# Mutational analysis of a nanobody against a Pedobacter cyclic nucleotide-binding protein

The target was a cyclic nucleotide-binding protein from Pedobacter. Its site was formed mainly by helices, with adjoining strands and loops, and mixed hydrophobic side chains with many charged ones.

Target sequence: MKITETDSRKTRLESILRNEIIPKLEAIMGPIKESCIETLMENCKLKAVIKDQYIEEGGSFEDGNMHYLHSGIARSCYYDPDIDKPIISRIWKKQEVMFDVNSFVNSGIRTEAIQMLEDGELISISYYSLKHILETYPKMLLLLLYLQAEREKHNKFYQHLLKLTVEERVRLYLNDNPTLCNRINKDCIALHLGISRSKFSSAYTLYKQQKDAQTA

Starting nanobody (VHH) sequence: EVQLLESGGGLVQPGGSLRLSCAASGFLFEYNDMSWVRQAPGKGPEWVSGILAVGDATYYADSVKGRFTISRDNSKNTLYLQMNSLRAEDTAVYYCAKPEFFPGSTDAEYRGQGTLVTVSS

Computed backbone of the complex, before any changes:
């Protein structure tokens, strides 16, 4: 029955919110009012998404969303006219929050797309609904501070990688992300790491040889 | 070549204290959430505590809250668990983990071989 499927999706949304999302938020900001949790459940939507689907495209503030990646892998990308090619600014893993804090805070144009790299599941909230929640429950502004701090830490990690040799960059990235090379196109990883396809292939072959020798 | 090497386990009397260490290598420790998981004899794994990479926010299972303290030293790539007011039910092998899911997950992308803690009179 359609009602049974809808009820199952709402029950699953509540389970993910209460068992995964809310505990992390409470570790960041302390206890969250039940009324706030209920408002989140009313305004968040659980979405099944498929490989290659664009879940965000550049555009106006009104079309923006914040997404919790419950399962799957996604990438953020934009076109850089100075380089004349696409840039993969981030590869997103499960339990990460995909959100452009700057566009939200400044009510500005969103410039990056987000595309699924495998099938997955999202919990999404519109910028409009998020703004309402933040006005009603100002303590939730600590989420924005946390997300900006997380972005800064990720950017420092990426800056560190770019200072390494190609071989070290590939090794540390794949060690830090051990499931990615079996799940997504390695050309996507190479592009994200700023490495030509041929240099990545050579470094990856060496990485695989080293990993195989450790297990032989 | 990713390694998580636990140390500091041993025999301790009820009410005693013990400090576990976990030396991490082969990944960028500073940028990763970390956790402790334990497994008592004849039981399944139980999540004990976690610490986030961002802000060093800490989490504890209800069974250890107020008695155990997780911490990290990023300059030494080392994770710690200070265990106070130990009880017989804390007897377990304690594993340092880079968790797959957070919070409260016993699943791990990497896990050490563990260190045995025995609380016995």
């Amino acid at each position: 029955m359609k009602i049974t499927e809808t009820d199952s999706r709402k029950t699953r949304l509540e389970s993910i919110l209460r068992n995964e999302i809310i505990p992390k938020l409470e570790a960041i900001m302390g206890p969250i009012k039940e009324s706030c949790i209920e408002t989140l459940m009313e305004n968040c939507k659980l979405k099944a998404v498929i490989k290659d689907q664009y879940i965000e495209e550049g555009g106006s503030f009104e079309d923006g969303n914040m997404h919790y990646l419950h399962s799957g892998i996604a990438r953020s990308c934009y076109y850089d006219p100075d380089i004349d090619k696409p840039i993969i600014s981030r590869i997103w893993k499960k339990q990460e929050v995909m959100f452009d804090v700057n566009s939200f805070v400044n009510s500005g144009i969103r410039t990056e797309a987000i595309q699924m790299l495998e099938d997955g599941e999202l919990i999404s909230i519109s910028y409009y609904s998020l703004k309402h929640i933040l006005e009603t429950y100002p303590k939730m502004l600590l989420l924005l501070l946390y997300l900006q701090a997380e972005r800064e830490k990720h950017n420092k990690f990426y800056q560190h990688l770019l200072k390494l040799t190609v071989e070290e960059r590939v090794r540390l990235y794949l060690n830090d992300n051990p499931t990615l090379c079996n799940r997504i196109n390695k050309d996507c990883i190479a592009l994200h790491l700023g490495i030509s396809r041929s240099k990545f292939s050579s470094a990856y072959t060496l990485y695989k040889q080293q990993k195989d020798a450790q297990t032989a | 070549e990713v390694q998580l090497l636990e140390s500091g386990g041993g025999l301790v009397q009820p009410g005693g204290s013990l400090r576990l260490s976990c030396a991490a290598s082969g990944f960028l420790f500073e940028y990763n959430d970390m956790s402790w998981v334990r497994q008592a004899p004849g039981k399944g794994p139980e999540w004990v505590s976690g610490i986030l990479a961002v802000g060093d926010a800490t989490y504890y299972a209800d069974s250890v809250k107020g008695r155990f303290t997780i911490s990290r030293d990023n300059s030494k790539n080392t994770l710690y668990l200070q265990m106070n007011s130990l009880r017989a039910e804390d007897t377990a092998v304690y594993y340092c983990a880079k968790p797959e899911f957070f919070p409260g997950s016993t699943d791990a992308e990497y896990r050490g071989q563990g260190t045995l803690v025995t609380v016995s009179s």

All structures and binding outcomes described here were computed, not measured. Residues are numbered sequentially along each chain, not by an antibody scheme, and CDR1, CDR2 and CDR3 are the nanobody's binding loops. Each step mutated the parent sequence, meaning the best design at that point, and was compared with it.

## Step 1: Leu52 to Tyr

Mutating Leu52 to Tyr in CDR2 ranked the design far lower. Leucine had rested against target Lys24 and Tyr146, whereas the variant could not be placed reliably on the target. The longer, rigid ring may not have fitted between those side chains. Leu52 was retained.

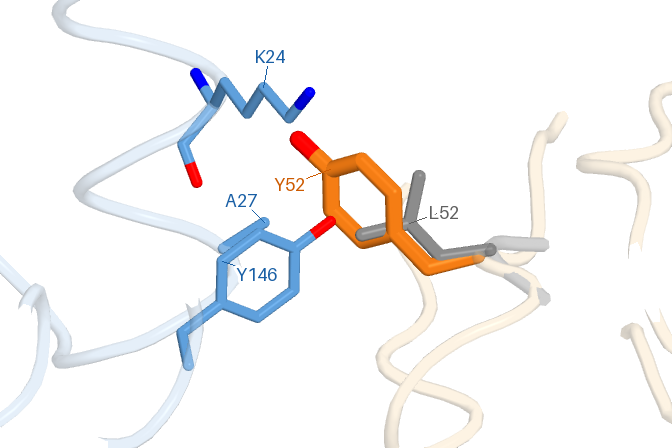
Leu52 to Tyr, with the old side chain in gray, the new one in orange, and target Lys24, Ala27 and Tyr146 in blue. Dashes in these pictures mark polar contacts in a single prediction; the text follows the consensus of the predictions, so the two can differ.

## Step 2: Pro103 to Trp

Pro103 to Trp, in CDR3, was predicted to be neutral. Tryptophan lay against target Pro23, as proline had. Elsewhere, binder Leu28 reached target Leu172 and binder Phe102 reached target Lys24, without net benefit. The large indole itself found no additional partner, and the mutation was not kept.

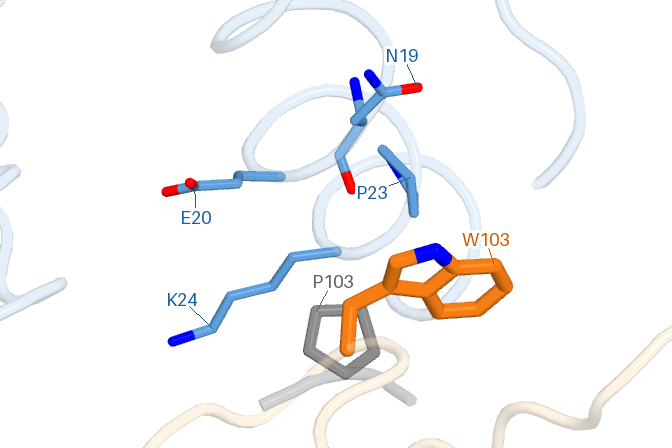
Pro103 to Trp beside target Asn19, Glu20, Pro23 and Lys24.

## Step 3: Pro103 to Val

With Pro103 to Val at the same CDR3 position, the design scored above the parent sequence and replaced it. Valine preserved the contact with target Pro23. Binder Leu28 and Tyr59 gained contacts with target Leu172 and Pro23, respectively. A backbone hydrogen bond formed from binder Glu30 to target Lys153, while that from binder Phe102 to target Gln95 was lost.

Replacing proline frees the backbone and restores its amide hydrogen. Doing so with a compact, branched side chain may have let the loop settle more favorably.

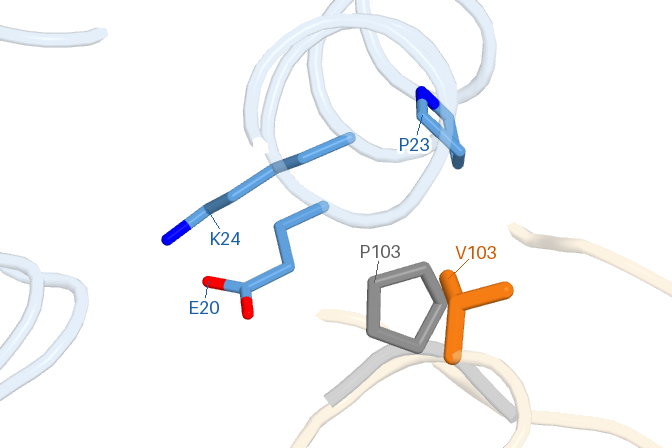
Pro103 to Val with target Glu20, Pro23 and Lys24.

## Step 4: Glu109 to Asp

Computed binding was essentially unchanged by Glu109 to Asp in CDR3. The shorter acid still touched target Pro178, suggesting that side-chain length mattered little there. Binder Phe102 recovered its hydrogen bond to target Gln95, but the contacts just gained by binder Leu28 and Glu30 disappeared. The parent sequence kept Glu109.

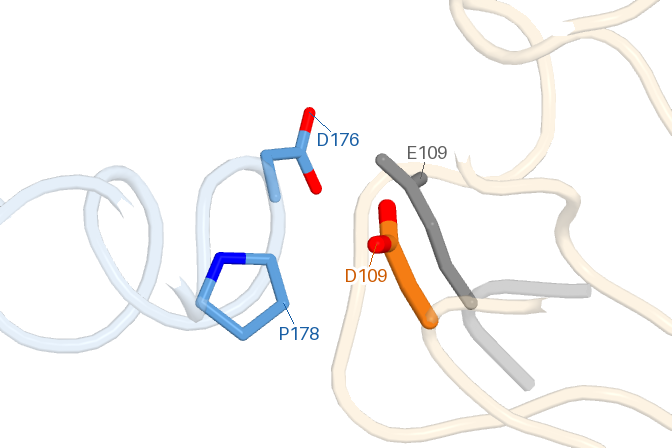
Glu109 to Asp near target Asp176 and Pro178.

## Step 5: Ala53 to Asp

Ala53 to Asp, in CDR2, was predicted to be strongly deleterious and was discarded. The alanine backbone had hydrogen-bonded to target Lys153, and the variant gave no dependable binding geometry. An acid beside a lysine might seem attractive, but a backbone contact does not imply room for a larger side chain. Crowding, or the cost of stripping water from the carboxylate, may have dominated.

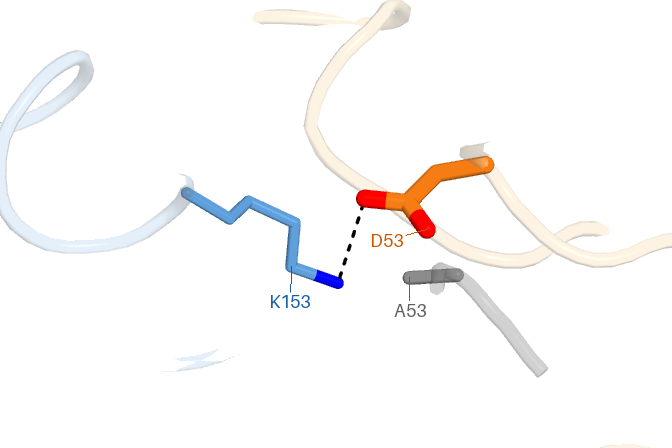
Ala53 to Asp next to target Lys153.

## Step 6: Ala57 to Arg

The CDR2 mutation Ala57 to Arg scored far below the parent sequence and was dropped. Alanine had sat against target Ala27, a close nonpolar pairing of small residues. With arginine, the complex became uncertain, plausibly because a long, charged side chain could not share that space.

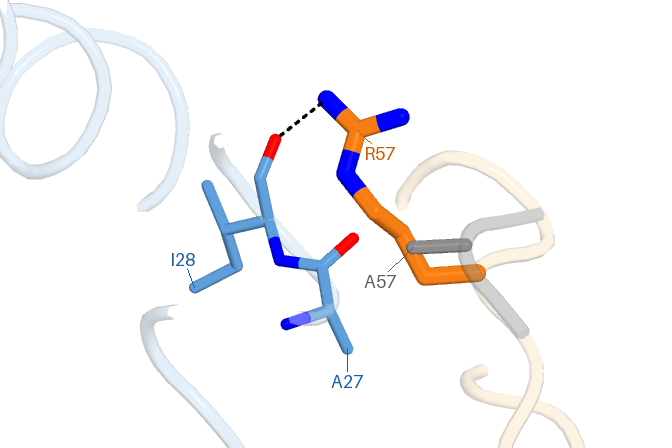
Ala57 to Arg with target Ala27 and Ile28.

## Step 7: Val54 to Ile and Phe101 to Arg

Combining Val54 to Ile in CDR2 with Phe101 to Arg in CDR3 sent computed binding sharply down. Isoleucine kept valine's contacts with target Tyr146, Ala149, Glu150 and Lys153. Arginine, like phenylalanine, lay along target Lys94 and Gln95, and it added a salt bridge to target Glu20 and a hydrogen bond to the backbone of target His70.

However, arginine also brought positive charge close to target Lys94. That repulsion or the missing ring may have outweighed the new polar contacts, although the effect of Ile54 was not separated. Neither mutation was carried forward.

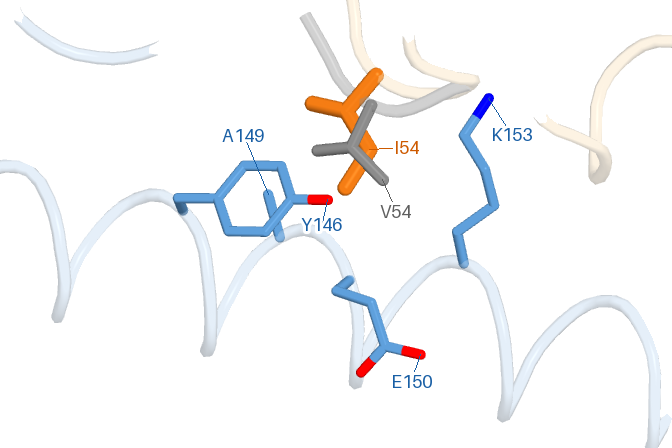
Val54 to Ile among target Tyr146, Ala149, Glu150 and Lys153.

## Step 8: Asp33 to Asn

Asp33 to Asn, in CDR1, ranked higher and entered the parent sequence. Aspartate had made no consistent contact, whereas asparagine hydrogen-bonded to target Glu150. An amide can donate a hydrogen bond to a carboxylate that another acid would repel.

The nanobody also shifted on the target. Binder Tyr31 exchanged target Lys153 for His160, and framework Trp47 reached target Ala27. Binder Glu30 and Ala53 lost their backbone hydrogen bonds to target Lys153, although Ala53 now rested against that residue. In the new arrangement, binder Phe101 and Phe102 met the hydrophobic surface around target Val97, so the gain may have reflected repositioning as much as the new bond.

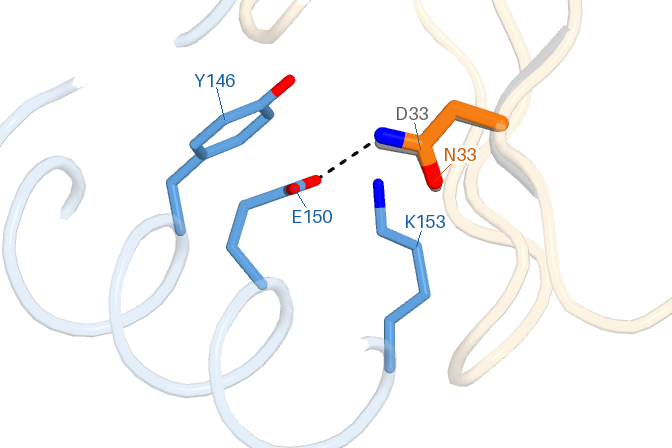
Asp33 to Asn with target Tyr146, Glu150 and Lys153, the old binder superimposed on the new pose.

## Step 9: Tyr31 to Arg and Leu52 to Gln

A variant carrying Tyr31 to Arg in CDR1 and Leu52 to Gln in CDR2 was expected to be a much weaker binder. Tyrosine had contacted target Lys156, Phe157 and His160, and leucine had contacted target Tyr146. No reliable complex emerged. Both mutations traded a surface suited to packing for a more polar side chain, so either could have been responsible. Both were rejected.

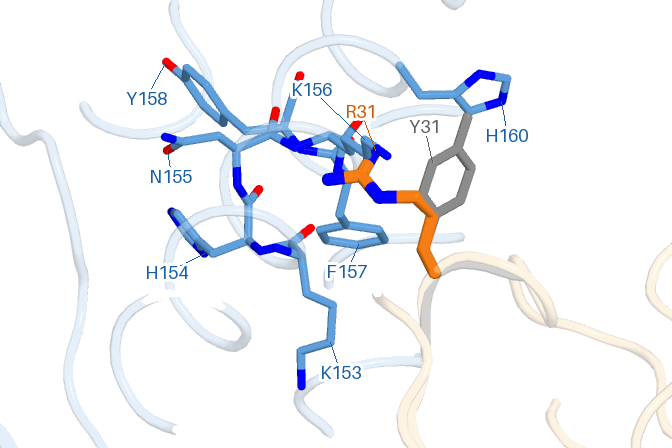
Tyr31 to Arg overlaid on the earlier pose, with nearby target residues including Lys153, Lys156, Phe157 and His160.

## Step 10: Phe101 to His

Changing Phe101 to His in CDR3 ranked far lower. Phenylalanine had nestled among target Glu96, Val97, Leu147 and Glu150, with its backbone hydrogen-bonded to target Tyr146. The variant's position could not be established. Histidine is aromatic but smaller and more polar, and it probably suited the valine and leucine less well. Phe101 stayed.

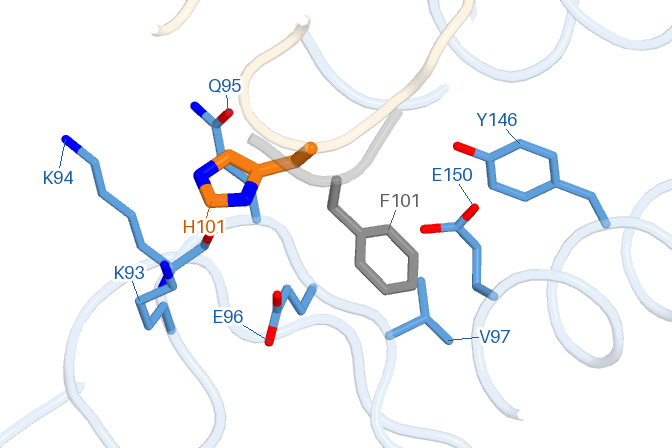
Phe101 to His with target Lys93 through Val97, Tyr146 and Glu150.

## Step 11: Val103 to Ala

Computed binding fell steeply with Val103 to Ala in CDR3, and valine was kept. Its backbone had hydrogen-bonded to target Tyr146, and the alanine variant had no well-defined placement. Alanine has the same backbone groups, so the contacts did not explain the loss. Valine's branching may have helped hold the loop in shape.

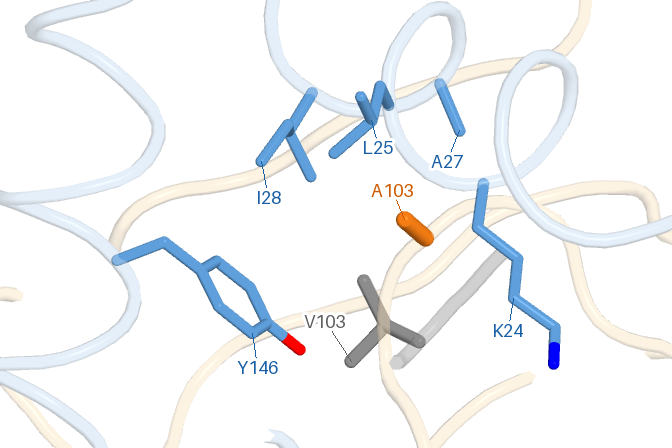
Val103 to Ala overlaid on the earlier pose, near target Lys24, Leu25, Ala27, Ile28 and Tyr146.

## Step 12: Val103 to Tyr

Val103 to Tyr scored far below the parent sequence, which stayed unchanged. Tyrosine touched target Pro23 and lacked the backbone bond to target Tyr146. The nanobody moved, separating binder Asn33 from target Glu150, binder Tyr31 from target His160, and binder Trp47 from target Ala27.

Contacts of the starting design returned, including those of binder Tyr31 and Ala53 with target Lys153. The bulky ring therefore appeared to push the nanobody back toward its earlier arrangement.

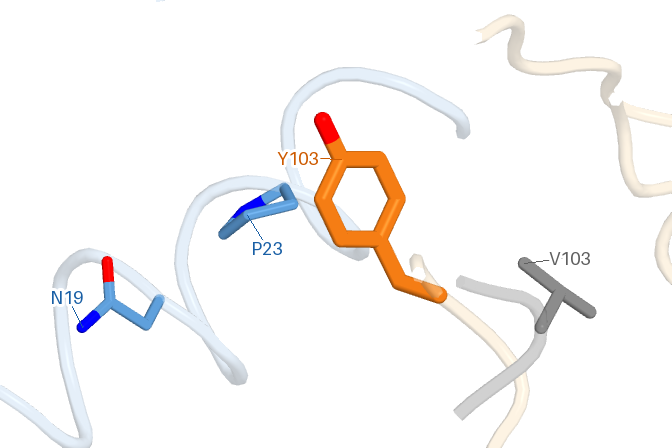
Val103 to Tyr with target Asn19 and Pro23, the old binder superimposed on the new pose.

## Step 13: Ser105 to Tyr

In CDR3, Ser105 to Tyr was predicted to be highly deleterious. Serine had only grazed target Lys24 and Gln95, and tyrosine left the binding mode unresolved. Sparse contact did not necessarily mean spare room, as the ring may have crowded the target or distorted the loop. Serine was retained.

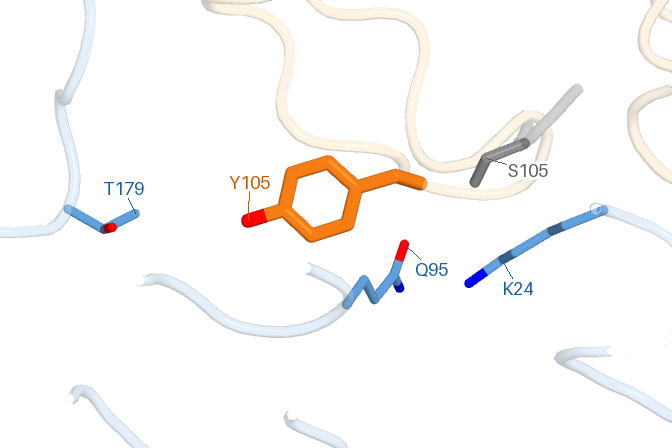
Ser105 to Tyr overlaid on the earlier pose, with target Lys24, Gln95 and Thr179.

## Step 14: Tyr31 to Leu and Ser105 to Tyr

Together, Tyr31 to Leu in CDR1 and Ser105 to Tyr in CDR3 ranked much lower, and neither was adopted. Leucine removed the ring that had met target Lys156, Phe157 and His160, while tyrosine again added bulk near target Lys24 and Gln95. The prediction gave no trustworthy complex. Because Ser105 to Tyr had done this alone, the step said little about leucine at position 31.

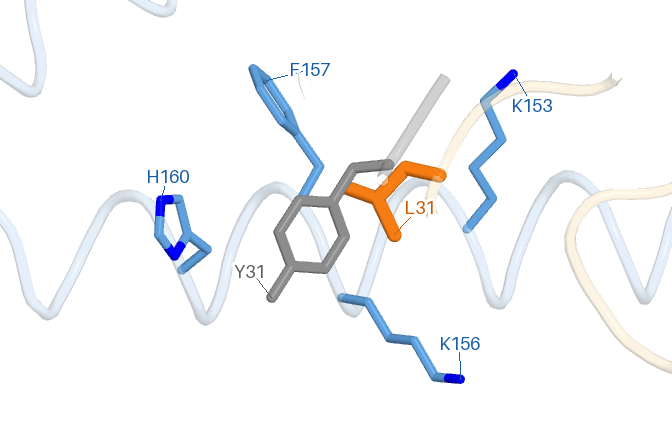
Tyr31 to Leu beside target Lys153, Lys156, Phe157 and His160.

## Step 15: Glu100 to Asp and Phe102 to Trp

The CDR3 pair Glu100 to Asp and Phe102 to Trp was predicted to be beneficial, and both joined the parent sequence. Glutamate had only brushed target Lys94 and Gln95. Aspartate formed a salt bridge with target Lys93, although it lay near the like charge of target Glu96, and binder Glu109 lost its own bridge to that lysine.

Tryptophan kept phenylalanine's contacts with target Lys24, Val97, Leu143 and Tyr146, extended to Leu25 and Gln95, and hydrogen-bonded to the Gln95 backbone. An indole offers more nonpolar surface and an NH donor, both of which plausibly suited this patch. Neither mutation was tested alone, so the gain could be assigned only to the pair.

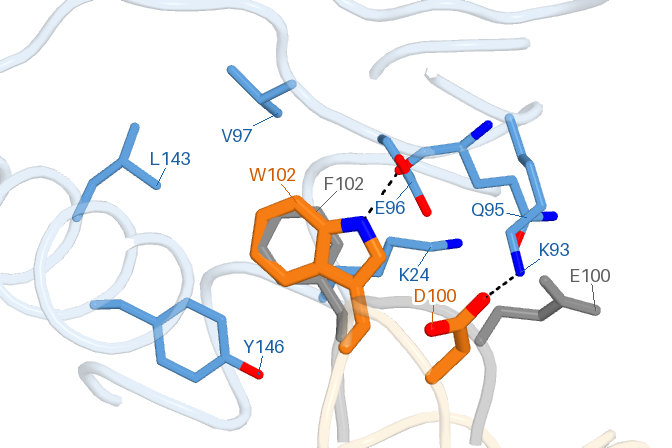
Glu100 to Asp and Phe102 to Trp with target Lys24, Lys93, Gln95, Glu96, Val97, Leu143 and Tyr146.

## Step 16: Asn33 to Asp

Reverting Asn33 to Asp in CDR1 scored about level with the parent sequence, which kept asparagine. By this stage Asn33 no longer bonded to target Glu150 and only skimmed target Tyr146 and Lys153. Aspartate formed a salt bridge with that lysine, and binder Val54 gained contact with target Ala149. The earlier advantage of asparagine thus seemed to depend on the surrounding sequence and pose.

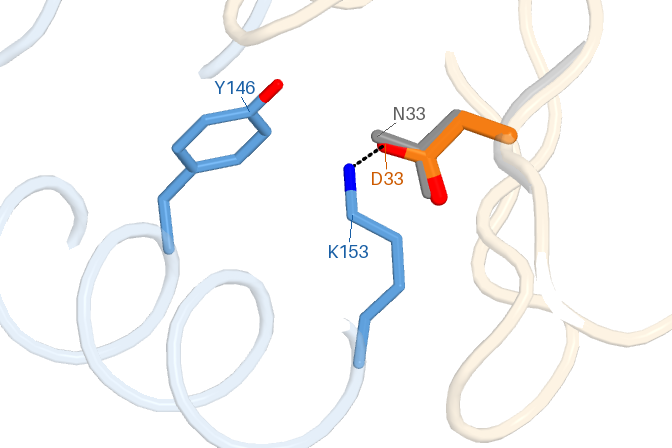
Asn33 to Asp near target Tyr146 and Lys153.

## Step 17: Tyr31 to Arg

On its own, Tyr31 to Arg in CDR1 was expected to give a far weaker binder and was not retained. Tyrosine had lain against target Lys156, Phe157 and His160, and the variant could not be positioned with confidence. Lost aromatic packing and added positive charge beside a lysine were likely causes. This mutation could have accounted for step 9, leaving the effect of Leu52 to Gln unknown.

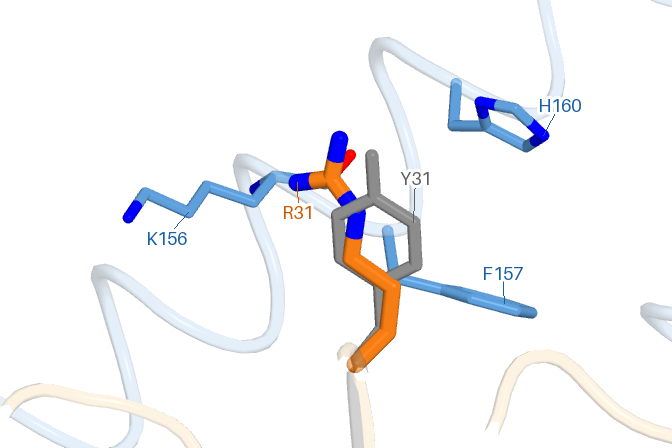
Tyr31 to Arg overlaid on the earlier pose, with target Lys156, Phe157 and His160.

## The resulting design

The best design came from step 15 and ranked far higher than the starting nanobody. It carried Asp33 to Asn, Glu100 to Asp, Phe102 to Trp and Pro103 to Val, and its interface was predicted with confidence.

Final sequence: EVQLLESGGGLVQPGGSLRLSCAASGFLFEYNNMSWVRQAPGKGPEWVSGILAVGDATYYADSVKGRFTISRDNSKNTLYLQMNSLRAEDTAVYYCAKPDFWVGSTDAEYRGQGTLVTVSS

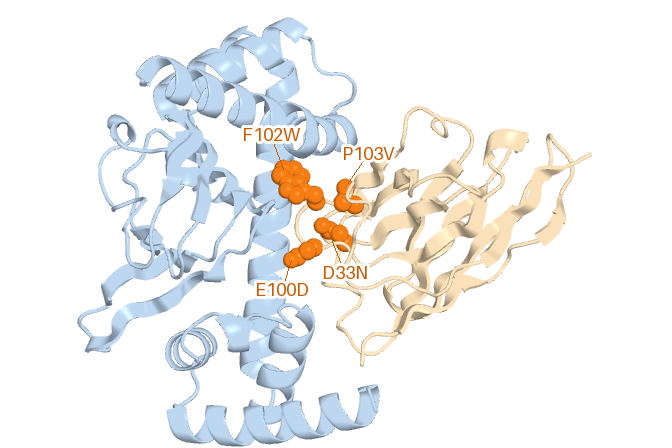
The whole final complex, with the target in pale blue, the binder in pale orange, and side chains that differ from the start as orange spheres.

## What the predictions favored

The predictions favored a hydrophobic CDR3 core, with binder Phe101 and Trp102 covering the surface formed by target Val97, Leu143, Tyr146 and Leu147. Valine was preferred at binder position 103, where it ranked above proline and, once the nanobody had shifted, far above both alanine and tyrosine. In CDR1, Leu28 and aromatic Tyr31 covered target Phe157 and His160. CDR2 was best served by small or aliphatic residues, with Leu52 against target Tyr146, Ala53 and Val54 against target Lys153, and alanine at position 57.

Salt bridges joined binder Asp100 to target Lys93 and binder Lys98 to target Asp176, though their separate value was untested. Binder position 33 accepted Asn or Asp in the final background, and position 109 accepted either acid when tested.

The predictions argued against tyrosine at binder positions 52, 103 and 105, charged replacements such as Arg31, Asp53 and Arg57, and a more polar residue in place of Phe101. Added contacts alone did not ensure a higher rank. The favored designs kept the aromatic and aliphatic packing intact and left the small residues around it small.